# Changing a nanobody against a DUF5615 protein

The target, a bacterial DUF5615 domain-containing protein: MKLLFDQNLSFRLVKALQVEYPDSQHVRDVGLGEASDEAVWRYAAEHGYTVVTKDADFHQRSFLFGAPPKVVWLRCGNASTQVIETLLHRHYKDLLQFSANEEGSFLVIE

The starting nanobody, numbered sequentially along its chain: EVQLVESGGGLVQAGGSLRLSCVASGIIDEDDIMAWYRQPPGNERDWVATIDPEGPSYADSVKGRFTVSRDNAKNTLYLQMNSLEPEDTATYYCWDADRRIWGQGTLVTVSS

A model of the two together, with the target as the first chain:
Amino acid sequence: MKLLFDQNLSFRLVKALQVEYPDSQHVRDVGLGEASDEAVWRYAAEHGYTVVTKDADFHQRSFLFGAPPKVVWLRCGNASTQVIETLLHRHYKDLLQFSANEEGSFLVIE
Amino acid sequence: EVQLVESGGGLVQAGGSLRLSCVASGIIDEDDIMAWYRQPPGNERDWVATIDPEGPSYADSVKGRFTVSRDNAKNTLYLQMNSLEPEDTATYYCWDADRRIWGQGTLVTVSS
């Protein structure tokens, strides 16, 4: 499973989580640091990424259009990068099950 | 080429303490993201703790009992393990996320 972290998340998450989530990227590192949510959505769908975001807009898009891409919505408020890292470690098995589920389009983590 | 070598593992009674060390054979950047992982017998490797420039983070199962720290002058990462439980029995691995290298591991066995 490879993750695409949106602009509101730290690019350090790519390195911190590379054992569990190899080949993950941050939107800044793929030239999408100032891109619209629509552009990020299309990129993730085309390249097989799961979008990780705190933004309700991606959740709404997932509800309306389904996968691809799959979306992980972090409902953690203004949590630090360390809290977000801990959440993604804690829920690693949940994300594996989500990735394998052909019918699931979004997952909420809090 | 930098290599990571863990030490300090062994047999300890439940409730005891151990301090693990991970020594780098070369200079490690003080800004490197480093972590401890553990693999219980017959199970997959689990995250234990991470330390980066902003400080440490811990898995829920070890929070309050384990402390990760680093000594940059010695190129060494530490894991202080207190109040050990039999569930902490595992091979403990050091990981440098920036260099993408693992240590060979050190075995910790916690007896009842």
């Amino acid at each position: 499973m490879k993750l695409l972290f949106d602009q509101n998340l730290s690019f350090r998450l790519v390195k911190a989580l590379q054992v569990e989530y190899p080949d993950s990227q941050h939107v800044r590192d793929v030239g999408l640091g100032e891109a619209s949510d629509e552009a990020v959505w299309r990129y993730a769908a085309e390249h097989g990424y799961t979008v990780v975001t705190k933004d309700a807009d991606f959740h709404q898009r997932s509800f309306l259009f389904g996968a691809p891409p799959k979306v992980v919505w972090l409902r953690c408020g203004n949590a630090s990068t360390q809290v977000i890292e801990t959440l993604l470690h804690r829920h690693y098995k949940d994300l594996l099950q989500f990735s394998a589920n052909e019918e699931g389009s979004f997952l909420v983590i809090e | 080429e930098v290599q990571l070598v863990e030490s300090g593992g062994g047999l300890v009674q439940a409730g005891g303490s151990l301090r693990l060390s991970c020594v780098a054979s070369g200079i490690i950047d003080e800004d490197d993201i480093m972590a401890w992982y553990r693999q219980p017998p017959g199970n997959e490797r689990d995250w234990v703790a991470t330390i980066d420039p902003e400080g440490p983070s811990y898995a829920d199962s070890v929070k309050g009992r384990f402390t990760v720290s680093r000594d940059n002058a010695k190129n060494t990462l530490y894991l202080q393990m207190n109040s050990l439980e039999p569930e902490d029995t595992a091979t403990y691995y050091c990981w440098d996320a920036d260099r993408r290298i693992w240590g060979q591991g050190t075995l910790v066995t916690v007896s009842s």

The structures and effects described here are model-based predictions, and none has been tested experimentally.

## Step 1: T50I, D52L

In the binder's CDR2, T50 hydrogen-bonds to the target's E85, and D52 sits near that same negative charge. Do T50I and D52L make predicted binding less effective?

Prediction: Yes, far less effective. The variant cannot be placed reliably on the target. Removing the charge repulsion may not make up for leaving E85 beside hydrophobic side chains that cannot hydrogen-bond.

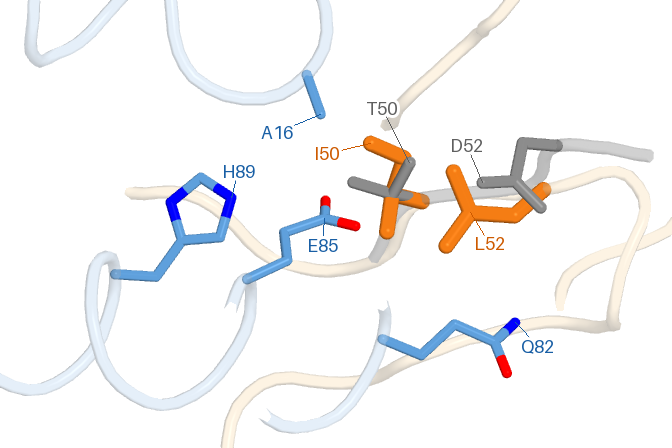
T50I and D52L laid onto the earlier pose near the target's Q82 and E85, with old side chains gray, new ones orange and target residues blue. In every panel, a dashed line is a polar contact in that particular model; only those that persist from model to model count as bonds in the text.

## Step 2: T50Y, G55D, P56S, R100N

The binder's T50 bonds to the target's E85, the G55 and P56 backbones to Q82, and R100, in CDR3, to Q18. Which is predicted to bind more tightly, this variant or the reference, the best design so far?

Prediction: The reference, by far. No dependable pose emerges. Tyrosine may crowd E85 and aspartate may repel it, but the changes cannot be judged separately.

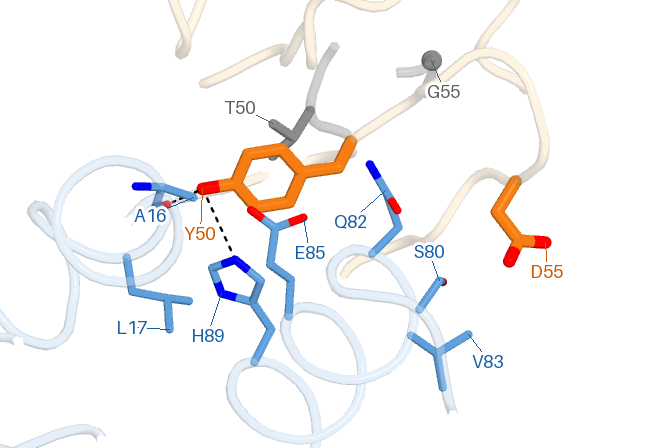
T50Y and G55D near the target's Q82, E85 and H89.

## Step 3: P56T

P56, in CDR2, makes a backbone hydrogen bond with the target's Q82. I only have budget for variants predicted to improve binding. Does P56T qualify?

Prediction: It qualifies; binding goes up greatly, and P56T joins the reference. T56 only grazes Q82, while the binder's I33 gains contact with the target's K15. Freed from proline's rigid ring, the loop may settle better.

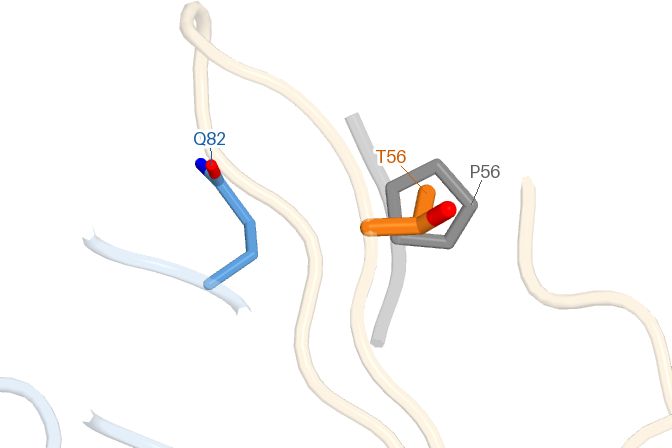
P56T beside the target's Q82.

## Step 4: D29P, D32R, S57A, R100K

D29 and D32, in CDR1, have no lasting target contacts. S57, in CDR2, rests against the target's Q82 and hydrogen-bonds to E85; R100 now just brushes Q18. Are these changes tolerated without loss of predicted affinity?

Prediction: No, affinity is lost. A57 keeps the Q82 contact without the E85 bond, K100 lies against Q18, and the CDR1 pair stays uninvolved. Reversing the charge at 32 might be unfavorable near the target's R12 and K15, though no direct contact shows this.

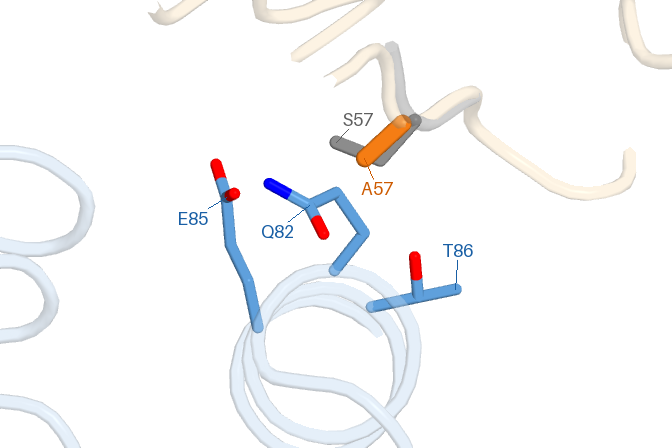
S57A among the target's Q82, E85 and T86.

## Step 5: I33Y, T50K, W95N, R100I

I33, in CDR1, contacts the target's R12, K15 and A16, and T50 bonds to E85. In CDR3, W95 covers the target's Q18 and V19, and R100 grazes Q18. True or false: this variant is predicted to outbind the reference.

Prediction: False, it would underperform badly, with no trustworthy pose. Although lysine could in principle pair with E85, reshaping so many contacts, including the aromatic cover over V19, probably costs too much.

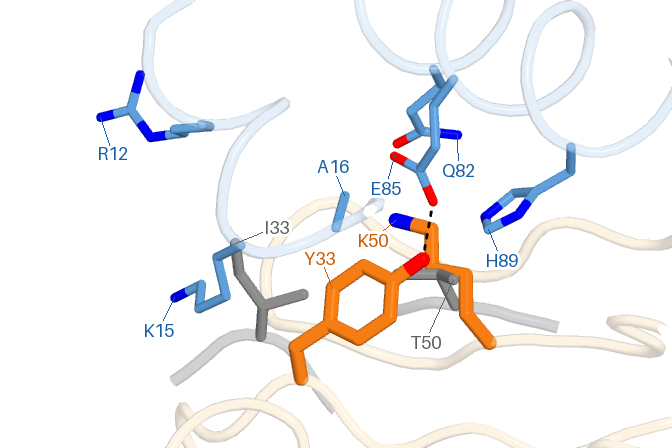
I33Y and T50K with the target's R12, K15, A16 and E85.

## Step 6: I33L, T50Q, P53L, E54T

I33 and T50 hold the same contacts. In CDR2, P53 and E54 lightly touch the target's R12, and E54 also brushes T81 and Q82. Do these changes make modelled binding less effective?

Prediction: Yes, much less. The complex is too uncertain to read. Leucine stays hydrophobic and glutamine polar, so shape may matter too, unless the loop changes are responsible.

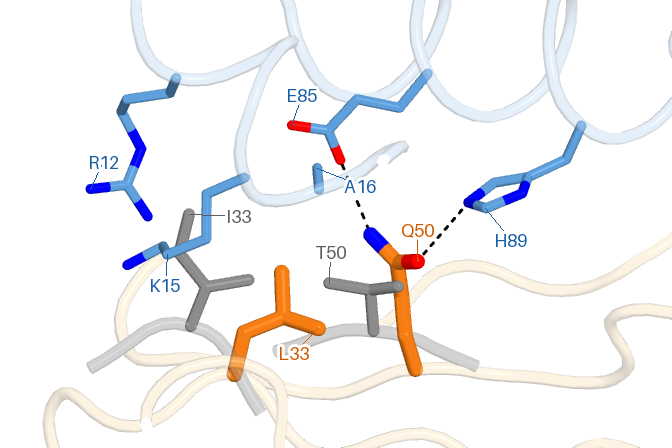
I33L and T50Q near the target's R12, A16 and E85.

## Step 7: G55Q

G55, in CDR2, is marginally in contact with the target's Q82. Which is expected to bind more tightly, the G55Q variant or the reference?

Prediction: Neither; they look about equivalent, so G55 stays. Q55 leans against Q82, and the binder's T56 backbone bonds to it. The added contact may merely offset the loss of glycine's flexibility.

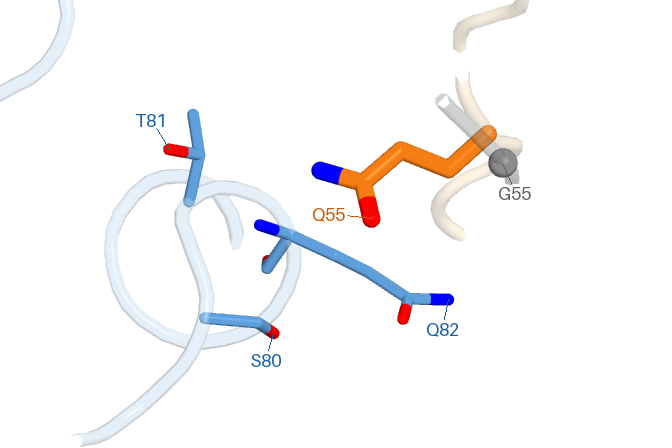
G55Q by the target's S80, T81 and Q82.

## Step 8: D32E, I33A, D52E, S57A

D32 is out of contact, and I33 meets the target's R12, K15 and A16. D52 now forms a salt bridge with the target's R12, and S57 bonds to E85. If I can only afford predicted improvements, does this variant qualify?

Prediction: It doesn't; binding drops sharply. A33 loses hold of the target, A57 skims Q82 and T86, and E52 trades the salt bridge for a Q82 hydrogen bond near the like-charged E85. Lost packing and a misplaced charge are plausible causes.

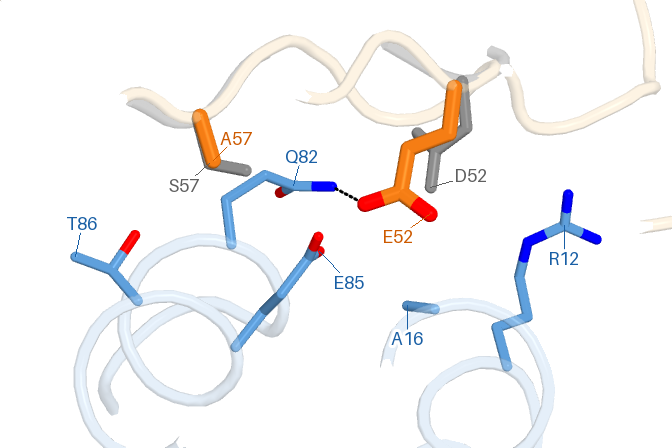
D52E and S57A with the target's R12, Q82 and E85.

## Step 9: S57A, R100K

S57 contacts the target's Q82 and bonds to E85, while R100 grazes Q18. Is this pair tolerated without loss of predicted affinity?

Prediction: Yes, and affinity even improves, so both join the reference. A57 lightly touches Q82, E85 and T86, and K100 sits more fully against Q18. The serine's hydrogen bond appears dispensable, and step 4's loss points to its CDR1 changes.

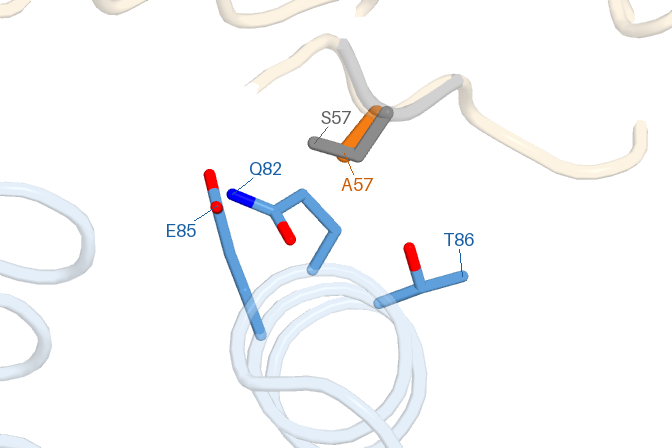
S57A next to the target's Q82, E85 and T86.

## Step 10: D31N, D52F, G55Q, Y58N

D31, in CDR1, makes no regular contact. In CDR2, D52 now brushes the target's R12 and Q82, G55 brushes Q82, and Y58 brushes T86. True or false: this variant would beat the reference in modelled binding.

Prediction: False, it would fall far short, without a credible pose. G55Q was neutral alone, which casts suspicion on the others, such as a bulky phenylalanine in polar surroundings.

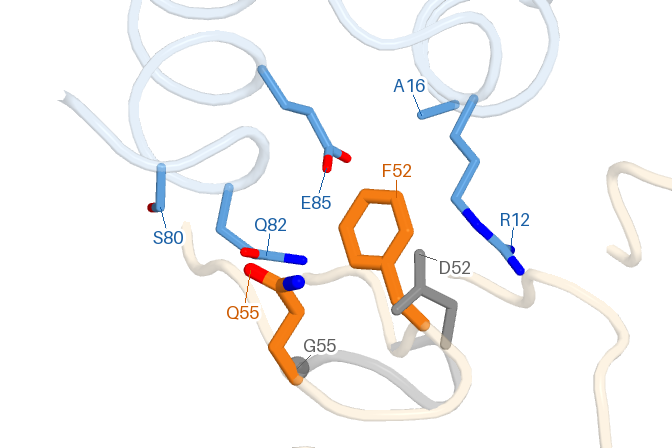
D52F and G55Q laid onto the earlier pose near the target's R12, Q82 and E85.

## Step 11: E30D, M34L

Neither E30 nor M34, both in CDR1, consistently touches the target. Do these conservative changes make predicted binding less effective?

Prediction: Yes, less effective. The new residues also stay out of contact, so the effect is probably indirect. Among other shifts, the binder's D52 nears the target's negative E85, and the binder's D98 loses packing against K15.

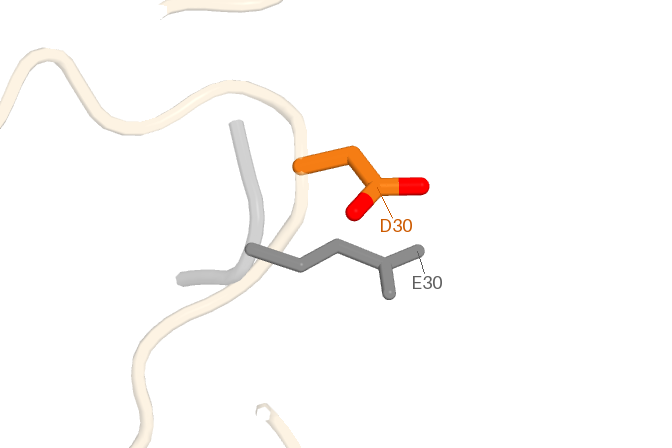
E30D, with no target residue close enough to draw.

## Step 12: I33W, D52N, A57G, D98S

I33 lies against the target's K15 and A16; D52 and A57 skim Q82. D98, in CDR3, forms a salt bridge with the target's K15. Which is predicted to bind more tightly, this variant or the reference?

Prediction: The reference, by a wide margin. W33 reaches toward T81 and E85, N52 bonds to E85, and S98 scarcely meets K15. The binder's E54 also loses a salt bridge to R12. The new contacts apparently cannot replace these charge pairs.

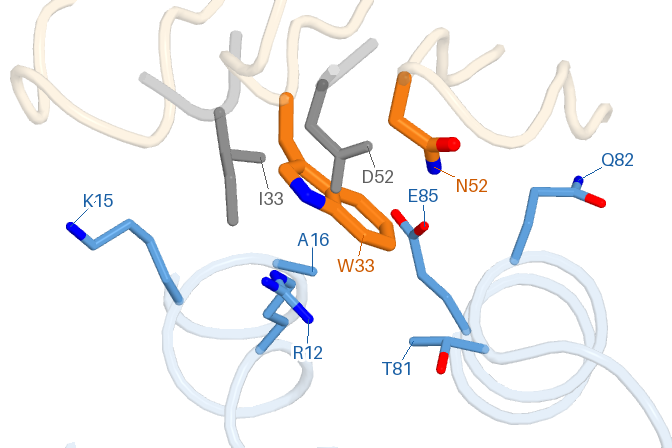
I33W and D52N among the target's K15, A16, T81 and E85.

## Step 13: Y58R, W95P

Y58 grazes the target's T86, and W95 rests on V19. Does this pair earn a place in a budget reserved for predicted gains?

Prediction: It doesn't; binding falls steeply. Neither new residue engages the target, and the binder's A97 and K100 lose their packing, although R99 reaches V19. Proline probably both removes a broad hydrophobic surface and distorts CDR3.

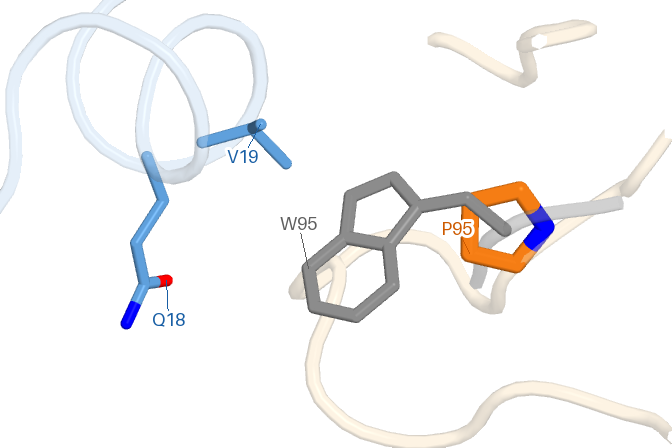
W95P near the target's Q18 and V19.

## Step 14: A57N, A97Q

A57 lightly contacts the target's Q82, E85 and T86, while A97, in CDR3, sits against K15. Are these changes tolerated without loss of expected affinity?

Prediction: No, much affinity is lost, and the pose becomes unreliable. One or both sites may lack room for a larger side chain.

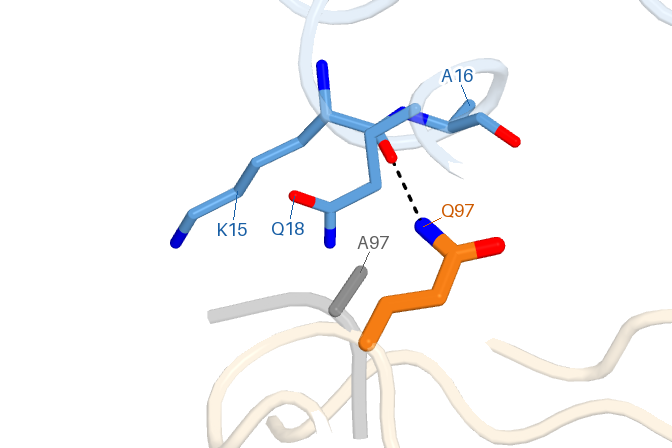
A97Q beside the target's K15, A16 and Q18.

## Step 15: D29P, M34L, R99L, K100N

D29 and M34 in CDR1 and R99 in CDR3 have no stable contacts; K100 lies against the target's Q18. True or false: this variant is predicted to outbind the reference.

Prediction: True, and it becomes the reference. Of the new residues, only N100 touches the target, faintly, at Q18. The binder's D31 backbone now bonds to R12 and W95 gains Q18, while E54 loses its R12 salt bridge. The loops may sit better, though no single change can be credited. D32R and E30D now look the likelier culprits in steps 4 and 11.

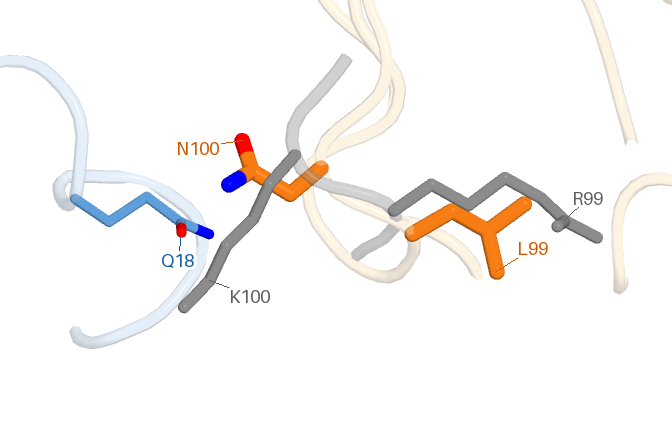
R99L and K100N with the target's Q18.

## Step 16: Y58F, A97R

Y58 brushes the target's T86. A97 fits against K15 and bonds to Q18 through its backbone. Do these changes make modelled binding less effective?

Prediction: Yes, far less, with no convincing pose. Y58F removes only a hydroxyl, so the stronger suspect is arginine, which brings bulk and positive charge beside K15.

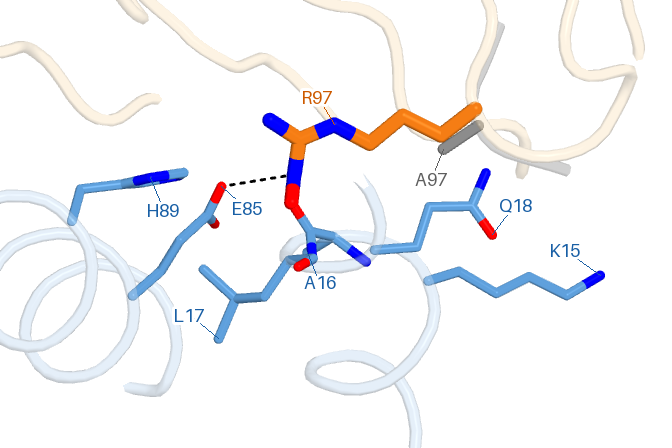
A97R near the target's K15, A16 and Q18.

## Step 17: P29D, P53I, A57S, N100K

P29 is out of contact, P53 grazes the target's R12, A57 rests against Q82, and N100 skims Q18. Which is expected to bind more tightly, this variant or the reference?

Prediction: The reference, by far. S57 regains its E85 bond, K100 meets Q18, and I53 still only grazes R12. These contacts do not explain the loss; undoing earlier changes or removing the loop's proline could.

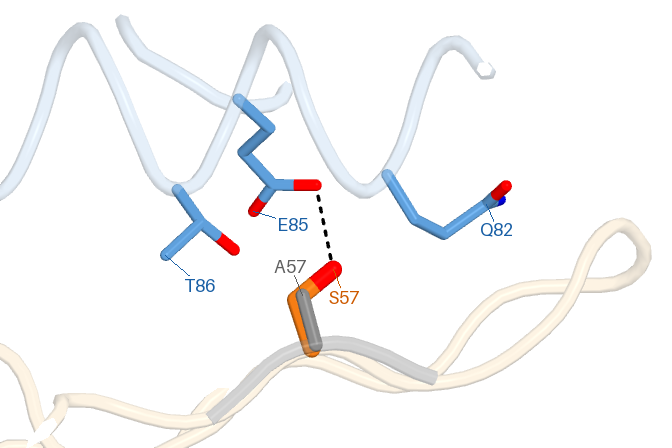
A57S by the target's Q82, E85 and T86.

## What does this target want from a binder?

The best design comes from step 15. It carries D29P, M34L, P56T, S57A, R99L and R100N, and is predicted to bind far better than the start.

Its sequence: EVQLVESGGGLVQAGGSLRLSCVASGIIPEDDILAWYRQPPGNERDWVATIDPEGTAYADSVKGRFTVSRDNAKNTLYLQMNSLEPEDTATYYCWDADLNIWGQGTLVTVSS

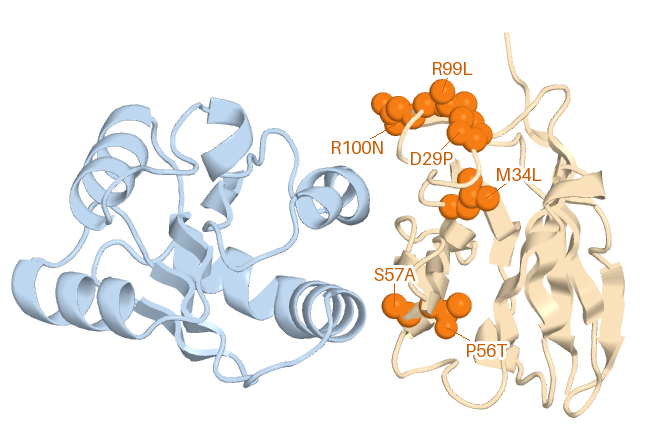
The final complex, with the target pale blue, the binder pale orange and side chains that differ from the start as orange spheres.

The predictions favor hydrophobic cover on the target's helices: the binder's I33 against R12 and A16, W95 over Q18 and V19, and a small A97 beside K15. Around these, they favor aspartates at 52 and 98 for the target's R12 and K15, and a compact hydrogen-bonding T50 for E85. The framework contributes too, though it is never varied: Y37 meets the target's V19 and E20, W102 meets V19, W47 meets H89, and D60 pairs with R90.

Threonine in place of proline at 56 is the only gain traced to a single change, and alanine suits position 57. The predictions argue against enlarging A97, removing the W95 ring or replacing I33, T50, D52 or P53, although each of those verdicts rests on combined changes.